Student: The target is acyl dehydratase: MSAPLEDLLKMTPEEIQSHNERPTADELRNKTQTYYEDVNVGDELPKYVYNQTPTHLFRWSAAIENFHRIHYDLDFGMNHDKNPSILVHGSWKQSVVPQYLKDFTLPKGWPWKASFEHRAMLVPGDTLIVWAIVTNKYEKGGMGFIEVDLGMKTQDGVESMPGSATVVLPLKGGIDIPYPFVAPKD

The starting minibinder is: MKIDEFVSANPDIFVVVEEDEDDDLVSVSFIDKSGRVRVTYLFGAHTKESAEEIAEEAVEEYLKR

A model of the two together, with the target as the first chain:
């Protein structure tokens, strides 16, 4: 069970960095379905904790072929661009969002949409805490929709990427949610 | 509002629409004149018509900010 966000933010940076709350592939494969009826407004979703190192930044740059010097060249980042260090990729941060949401909906649900602002730079050594809180829920087309506020706070409680999202969960005893998911039209 | 109309009315903002076939996602990013991404909208991938509708929806949501 994931720790509450407020408890994580009370930990020291070292304590947060040692905290692992991300599920394994086996845990996701065997996950029990959360149904629409199981979710209440105000619920916190599980927190994901990411510790970023220069090696993580290198891997992401290579994976997406983004070799901008701000992500790997300390002298360039600090002395030319005046950044506090090399920077964690915004593209990596935003890629976490669909994974986080999809994991919550597994095995039978789907993320539908999300939006977020890119507010703060992160550097190697930072810990990123991914959080979400349920703000609304509604049924449509025999499917359950859950709206959340979400974000990515650092170990110091700084919100680096505030946003919101909507995911789709099955109703208990209801239909399977189709794949591919077709969003209901208003 | 269509992206072309938005961009004409807002010359200091760049809009990038990307379709990610591997993850079935469409993203619409709003970029300031310094080149920094400020807001991103992600949607599950749909038909090409859905991508255009997604872009118009993202513009409408951005304008509400």
């Amino acid at each position: 069970m994931s720790a509450p966000l407020e408890d994580l933010l009370k930990m020291t940076p070292e304590e947060i960095q040692s905290h692992n709350e991300r599920p394994t592939a086996d845990e996701l494969r065997n996950k029990t379905q959360t149904y629409y009826e199981d979710v209440n407004v105000g619920d916190e979703l599980p927190k994901y904790v990411y510790n970023q190192t220069p090696t993580h930044l290198f891997r992401w740059s290579a994976a997406i072929e983004n070799f901008h010097r701000i992500h790997y060249d300390l002298d360039f980042g600090m002395n030319h661009d005046k950044n506090p260090s090399i920077l964690v990729h915004g593209s990596w941060k935003q890629s976490v969002v669909p994974q986080y949401l999809k994991d919550f909906t597994l095995p039978k649900g789907w993320p539908w949409k999300a939006s977020f602002e890119h507010r703060a730079m992160l550097v190697p050594g930072d810990t990123l805490i991914v959080w979400a809180i349920v703000t609304n829920k509604y049924e449509k087309g025999g499917m359950g929709f859950i709206e959340v506020d979400l974000g990515m706070k650092t170990q110091d409680g700084v919100e680096s990427m505030p946003g919101s999202a909507t995911v789709v969960l099955p109703l208990k005893g209801g239909i399977d949610i189709p794949y591919p998911f077709v969003a209901p039209k208003d | 509002m269509k992206i072309d109309e938005f961009v004409s009315a807002n010359p200091d903002i760049f809009v990038v629409v990307e379709e990610d076939e591997d993850d079935d996602l469409v993203s619409v990013s709003f970029i300031d004149k310094s080149g920094r991404v400020r807001v991103t909208y992600l949607f599950g991938a749909h038909t090409k018509e859905s991508a255009e509708e997604i872009a118009e929806e993202a513009v409408e949501e951005y304008l509400k900010r």

All structures and binding effects here are computed, not measured.

Do the binder mutations arginine 38 to histidine and phenylalanine 43 to glutamate strengthen binding over the starting design, our reference?

Tutor: No, predicted binding weakens greatly. In the binder's third strand, Arg38 makes a backbone hydrogen bond with target His118, and Phe43 rests against target Lys113. The mutant has no reliable pose, and either mutation could be responsible.

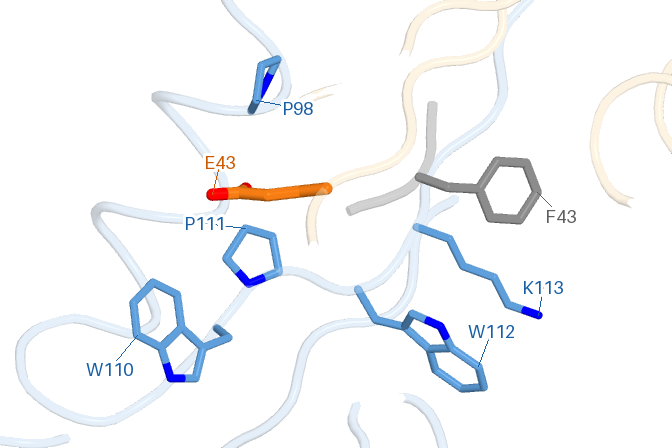
Phenylalanine 43 to glutamate, overlaid on the reference pose near target Trp112 and Lys113, with the old side chain gray, the new orange and target residues blue. These views use one predicted model apiece and draw its polar contacts as dashes; a bond that most other predictions lack is treated as absent in the text.

Student: How do tyrosine 41 to arginine and leucine 42 to phenylalanine alter the interaction?

Tutor: The predicted interaction is greatly diminished. In that same strand, Tyr41 lies against target Ser115, while Leu42 touches target Pro98 and Phe116 and bonds to Ala114 backbone to backbone. With no dependable mutant pose, the cause stays open.

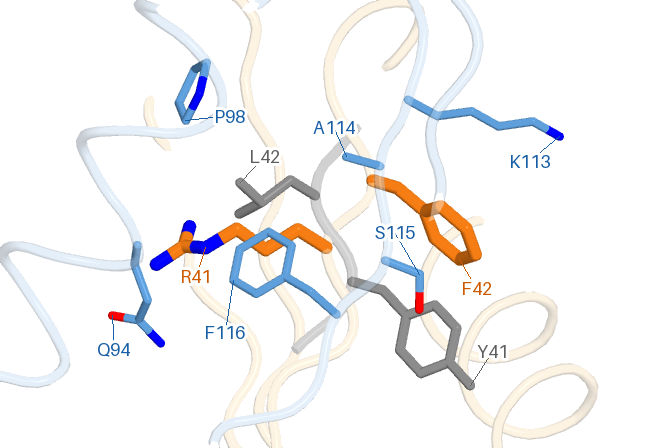
Tyrosine 41 to arginine and leucine 42 to phenylalanine, near target Pro98, Ser115 and Phe116.

Student: Is the mutant with arginine 38 to leucine and glutamate 57 to aspartate a worse binder?

Tutor: Yes, it is predicted to be worse. Leu38 keeps the backbone bond, but position 57, in the second helix, loses its salt bridge to target Lys113, perhaps because aspartate is shorter. Binder Arg65 also stops packing against target Glu117, although binder Asp23 gains a salt bridge to target Lys102.

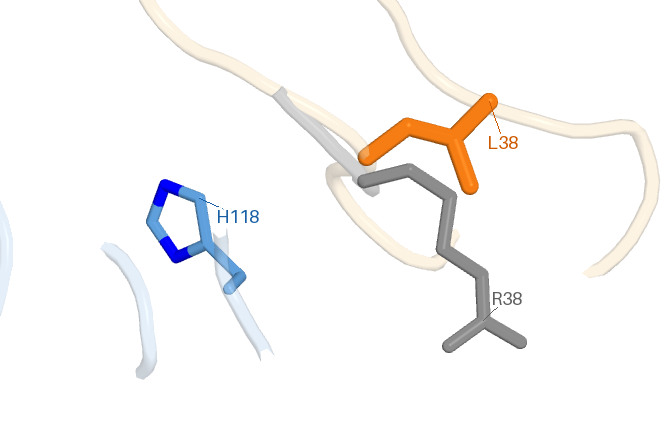
Arginine 38 to leucine, beside target His118.

Student: Do arginine 38 to phenylalanine and glutamate 53 to valine weaken the interaction?

Tutor: Yes, the modelled interaction weakens, and the pose is uncertain. Glu53, in the second helix, has no lasting target contact, and Arg38 binds through its backbone, so the contacts don't explain the loss.

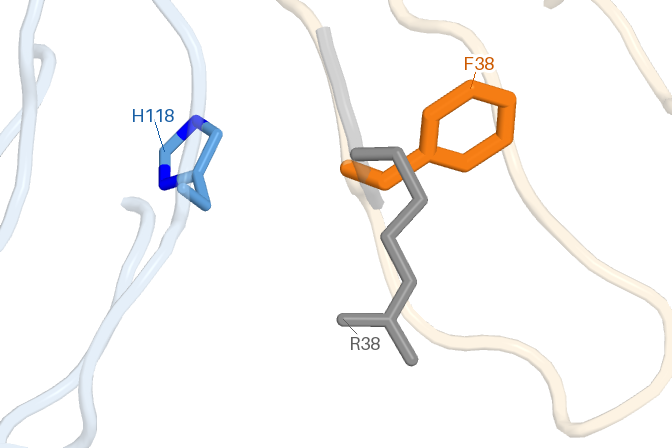
Arginine 38 to phenylalanine, beside target His118.

Student: How does glycine 44 to alanine look for binding?

Tutor: Unremarkable, with predicted binding about unchanged. This third-strand position keeps its backbone bond to target Trp112, and the added methyl group now touches that residue, to no clear benefit.

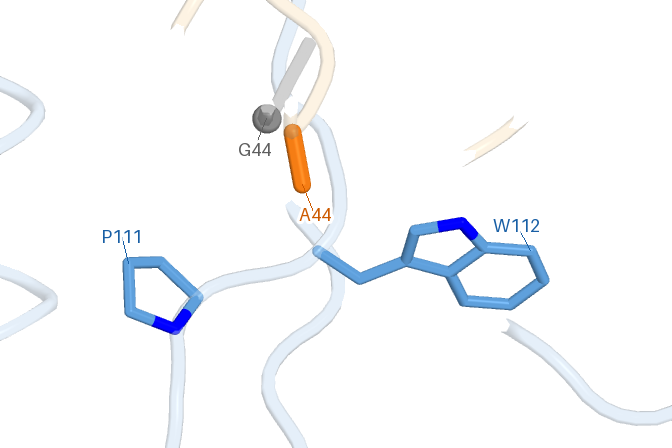
Glycine 44 to alanine, beside target Pro111 and Trp112.

Student: Is the mutant with tyrosine 41 to phenylalanine and leucine 42 to arginine a stronger binder?

Tutor: No, it is predicted to be far weaker, with no reliable pose. Position 41 merely loses a hydroxyl, so I suspect the charge placed where Leu42 meets the target's nonpolar Pro98 and Phe116.

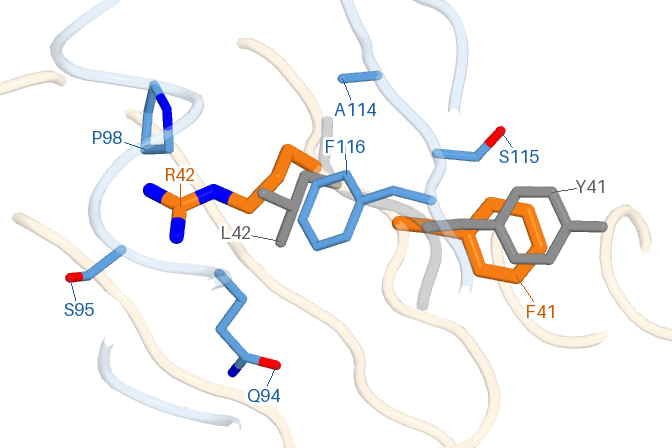
Tyrosine 41 to phenylalanine and leucine 42 to arginine, near target Pro98, Ser115 and Phe116.

Student: Do valine 37 to alanine and phenylalanine 43 to serine bring stronger binding?

Tutor: No, computed binding weakens sharply and the pose is unresolved. Val37, in a loop, leans on target His118, and Phe43 on target Lys113. Shrinking both plausibly removes packing near each end of the strand.

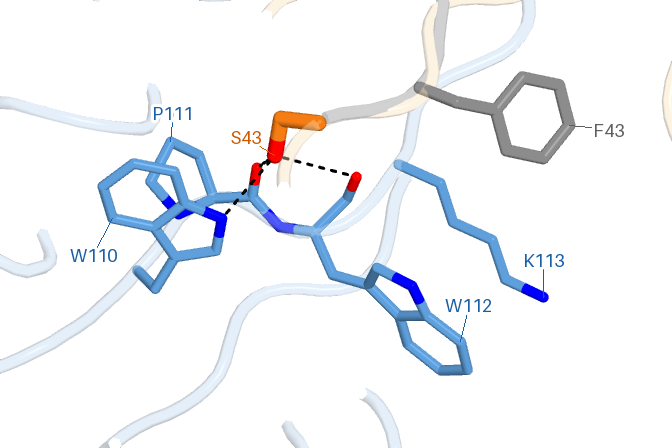
Phenylalanine 43 to serine, near target Trp112 and Lys113.

Student: What does leucine 42 to valine do to the interaction?

Tutor: The predicted interaction is diminished. Val42 retains the contacts with target Ala114 and Phe116 but no longer reaches Pro98, and a new contact between binder Val39 and target Glu117 doesn't compensate. Leucine's extra length seems to matter.

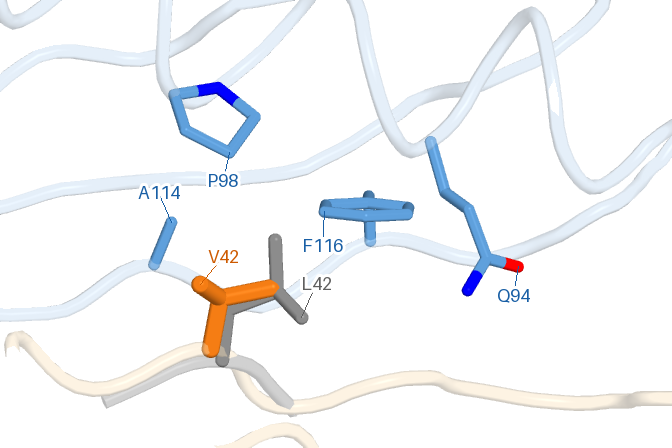
Leucine 42 to valine, near target Pro98, Ala114 and Phe116.

Student: Is the mutant with aspartate 24 to arginine and tyrosine 41 to phenylalanine worse than the reference?

Tutor: No, it is predicted to be roughly equivalent. Loop position 24 trades a hydrogen bond to target Tyr179 for contact with Pro180. Phe41 still lies against target Ser115, so the hydroxyl looks dispensable, which supports my suspicion of Arg42.

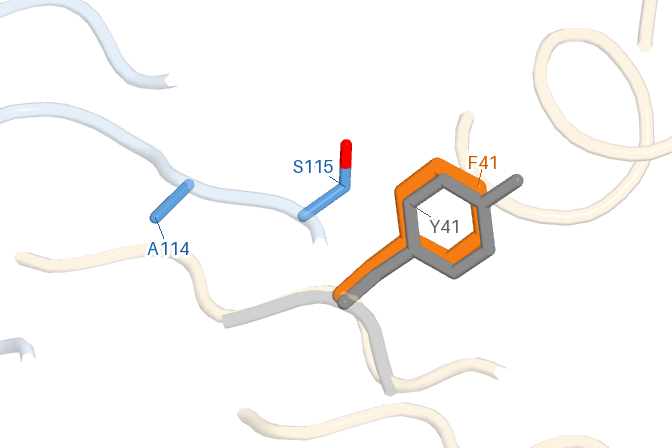
Tyrosine 41 to phenylalanine, beside target Ala114 and Ser115.

Student: Do aspartate 24 to glutamate and arginine 65 to lysine weaken the interaction?

Tutor: No, the modelled interaction is essentially unaffected. Glu24 loses the bond to target Tyr179, and Lys65, at the binder's tail, loses the packing and salt bridge with target Glu117. These polar links apparently contribute little.

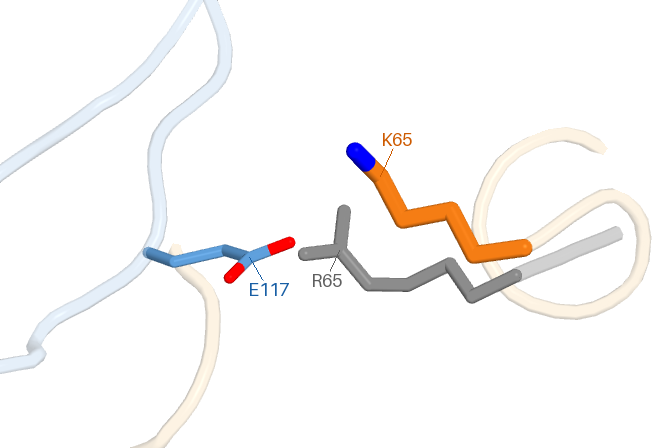
Arginine 65 to lysine, near target Glu117.

Student: How do leucine 25 to phenylalanine and leucine 42 to lysine look?

Tutor: Poor; predicted binding deteriorates. Phe25, in the second strand, keeps target Pro98 and adds Pro111. Lys42 keeps leucine's contacts and adds target Gln94, while binder His46 gains a backbone bond to target Phe181. Despite these gains, a charge beside nonpolar residues may be costly.

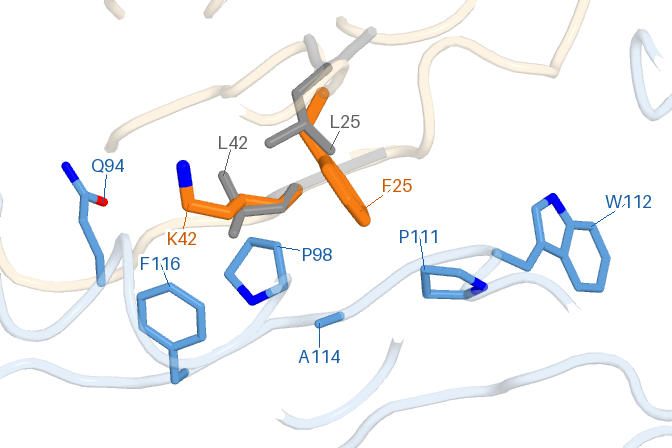
Leucine 25 to phenylalanine and leucine 42 to lysine, near target Pro98, Pro111 and Phe116.

Student: Is the mutant with serine 29 to asparagine and glycine 44 to leucine a stronger binder?

Tutor: Yes, it is predicted to be stronger, and becomes the reference. Leu44 keeps the backbone bond to target Trp112, adds a hydrogen bond involving the backbone with Trp110, and nestles against Pro98 and Pro111. In the second strand, Asn29 grazes target Gln94, where serine had no steady contact. Covering the prolines may be the main gain, but neither mutation is tested alone.

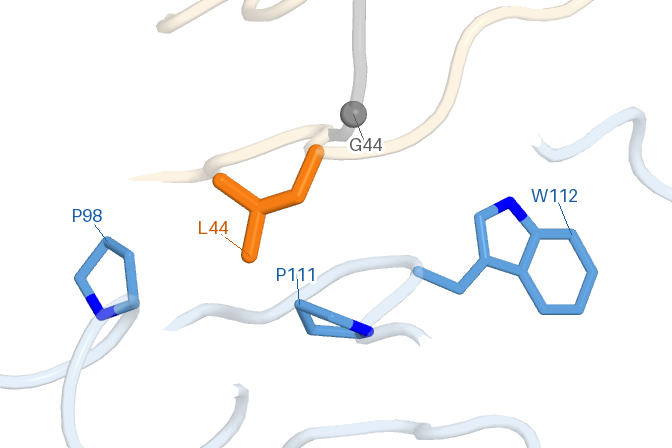
Glycine 44 to leucine, near target Pro98, Pro111 and Trp112.

Student: Does alanine 45 to isoleucine bind more strongly than this new reference?

Tutor: No; predicted binding about matches it, so alanine stays. This loop residue goes from brushing target Trp110, Pro111 and Phe181 to sitting against Trp110, Trp112 and Phe181, and binder Asp24 picks up contact with target Tyr179. The contacts don't explain why this brings no gain.

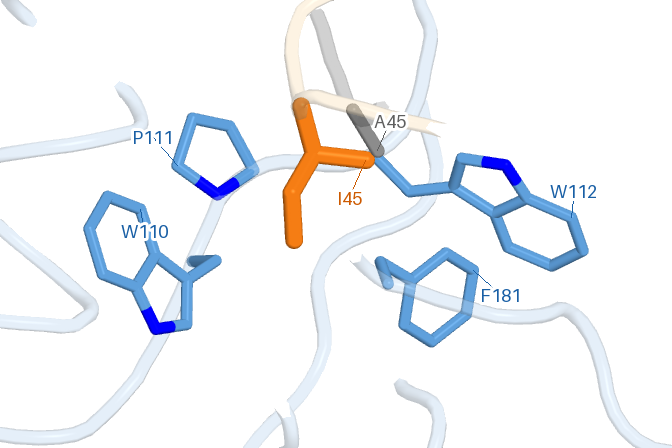
Alanine 45 to isoleucine, near target Trp110, Trp112 and Phe181.

Student: How do leucine 42 to phenylalanine and arginine 65 to alanine alter the interaction?

Tutor: The computed interaction is diminished. Phe42 keeps leucine's contacts and adds target Gln94, while Ala65 lets go of target Glu117. Losing that link seemed harmless earlier, so a poorly fitting ring at 42 is the likelier cause.

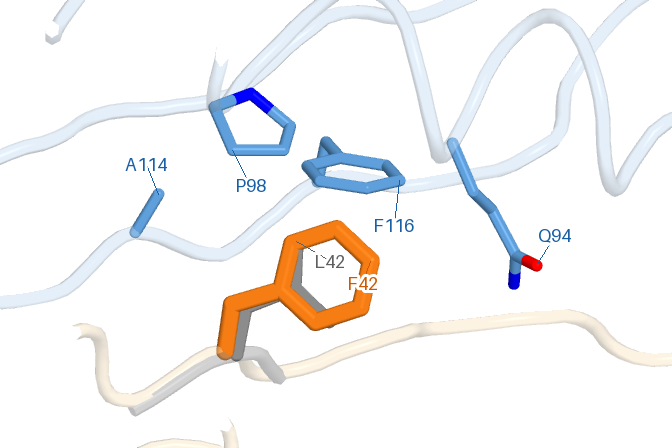
Leucine 42 to phenylalanine, near target Gln94, Pro98 and Phe116.

Student: Is the mutant with leucine 25 to phenylalanine and leucine 44 to alanine a worse binder?

Tutor: No, it is predicted to be better, and both mutations carry forward. Leu25 has no steady contact in the reference, whereas Phe25 covers target Pro98, Trp110 and Pro111. Ala44 gives up those residues but touches Trp112 and keeps its backbone bond. The ring may be taking over the patch that Leu44 vacates.

Elsewhere, binder Asp24 gains contacts with target Trp110 and Tyr179, while binder Thr40 and Glu57 lose their links to target Gln94 and Lys113, respectively.

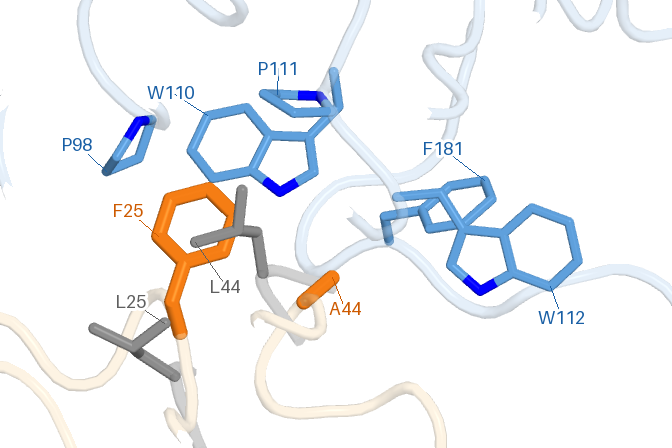
Leucine 25 to phenylalanine and leucine 44 to alanine, near target Pro98, Trp110, Pro111 and Trp112.

Student: Does threonine 47 to proline weaken the interaction?

Tutor: No, the predicted interaction tightens, making this the reference. Thr47, in the loop after the third strand, only skims target Trp112 and Phe181. Pro47 settles against Pro180 and Val182, whose nonpolar surfaces suit its ring, and it may also stiffen the loop. Binder His46 loses target Pro180, but Phe25 reaches target Lys102 and Glu57 regains its salt bridge.

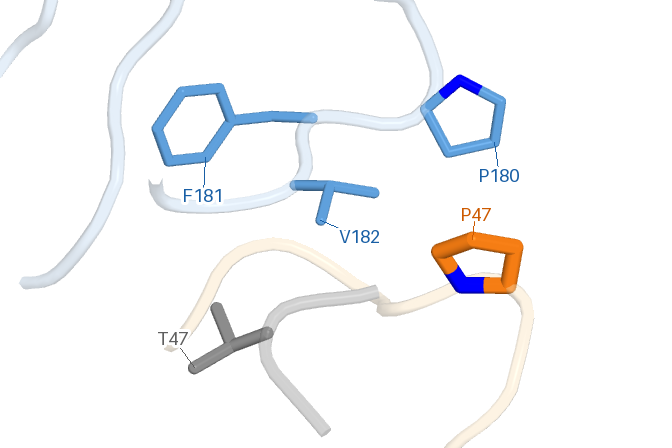
Threonine 47 to proline, with the old binder overlaid on the new pose, near target Pro180, Phe181 and Val182.

Student: Which design is best overall?

Tutor: This one, carrying Phe25, Asn29, Ala44 and Pro47: MKIDEFVSANPDIFVVVEEDEDDDFVSVNFIDKSGRVRVTYLFAAHPKESAEEIAEEAVEEYLKR

It is predicted to bind far better than the start, with a confidently modelled interface.

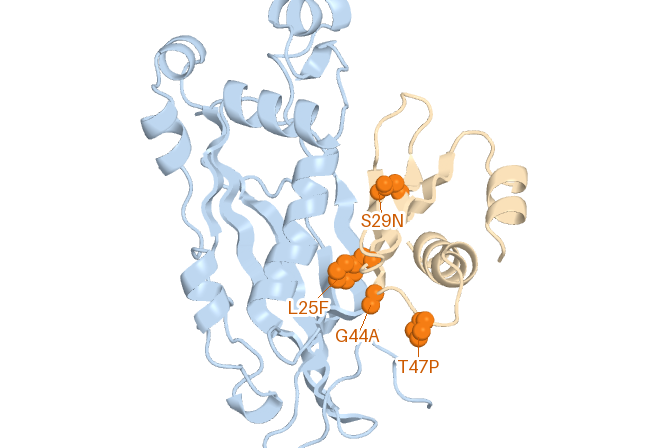
The final complex, with the target pale blue, the binder pale orange and side chains that differ from the start as orange spheres.

Student: What does this target want from a binder?

Tutor: The predictions favor a strand whose backbone pairs with target Trp112, Ala114, Phe116 and His118, through binder positions 44, 42, 40 and 38. Along it, they favor leucine at 42 against target Val97, Pro98 and Phe116, and an aromatic ring at 41. Thr40 and Asn29 supply hydrogen bonds to target Gln94.

They also favor nonpolar cover for target Pro98, Trp110 and Pro111, best given here by Phe25 paired with a small Ala44, and proline at 47 against target Pro180 and Val182. The polar links from binder positions 24 and 65 look optional.

Avoid shorter, aromatic or positively charged replacements for Leu42. Binder Val37, Arg38, Phe43 and Glu57 are safest kept, although the predicted losses there all come from paired mutations.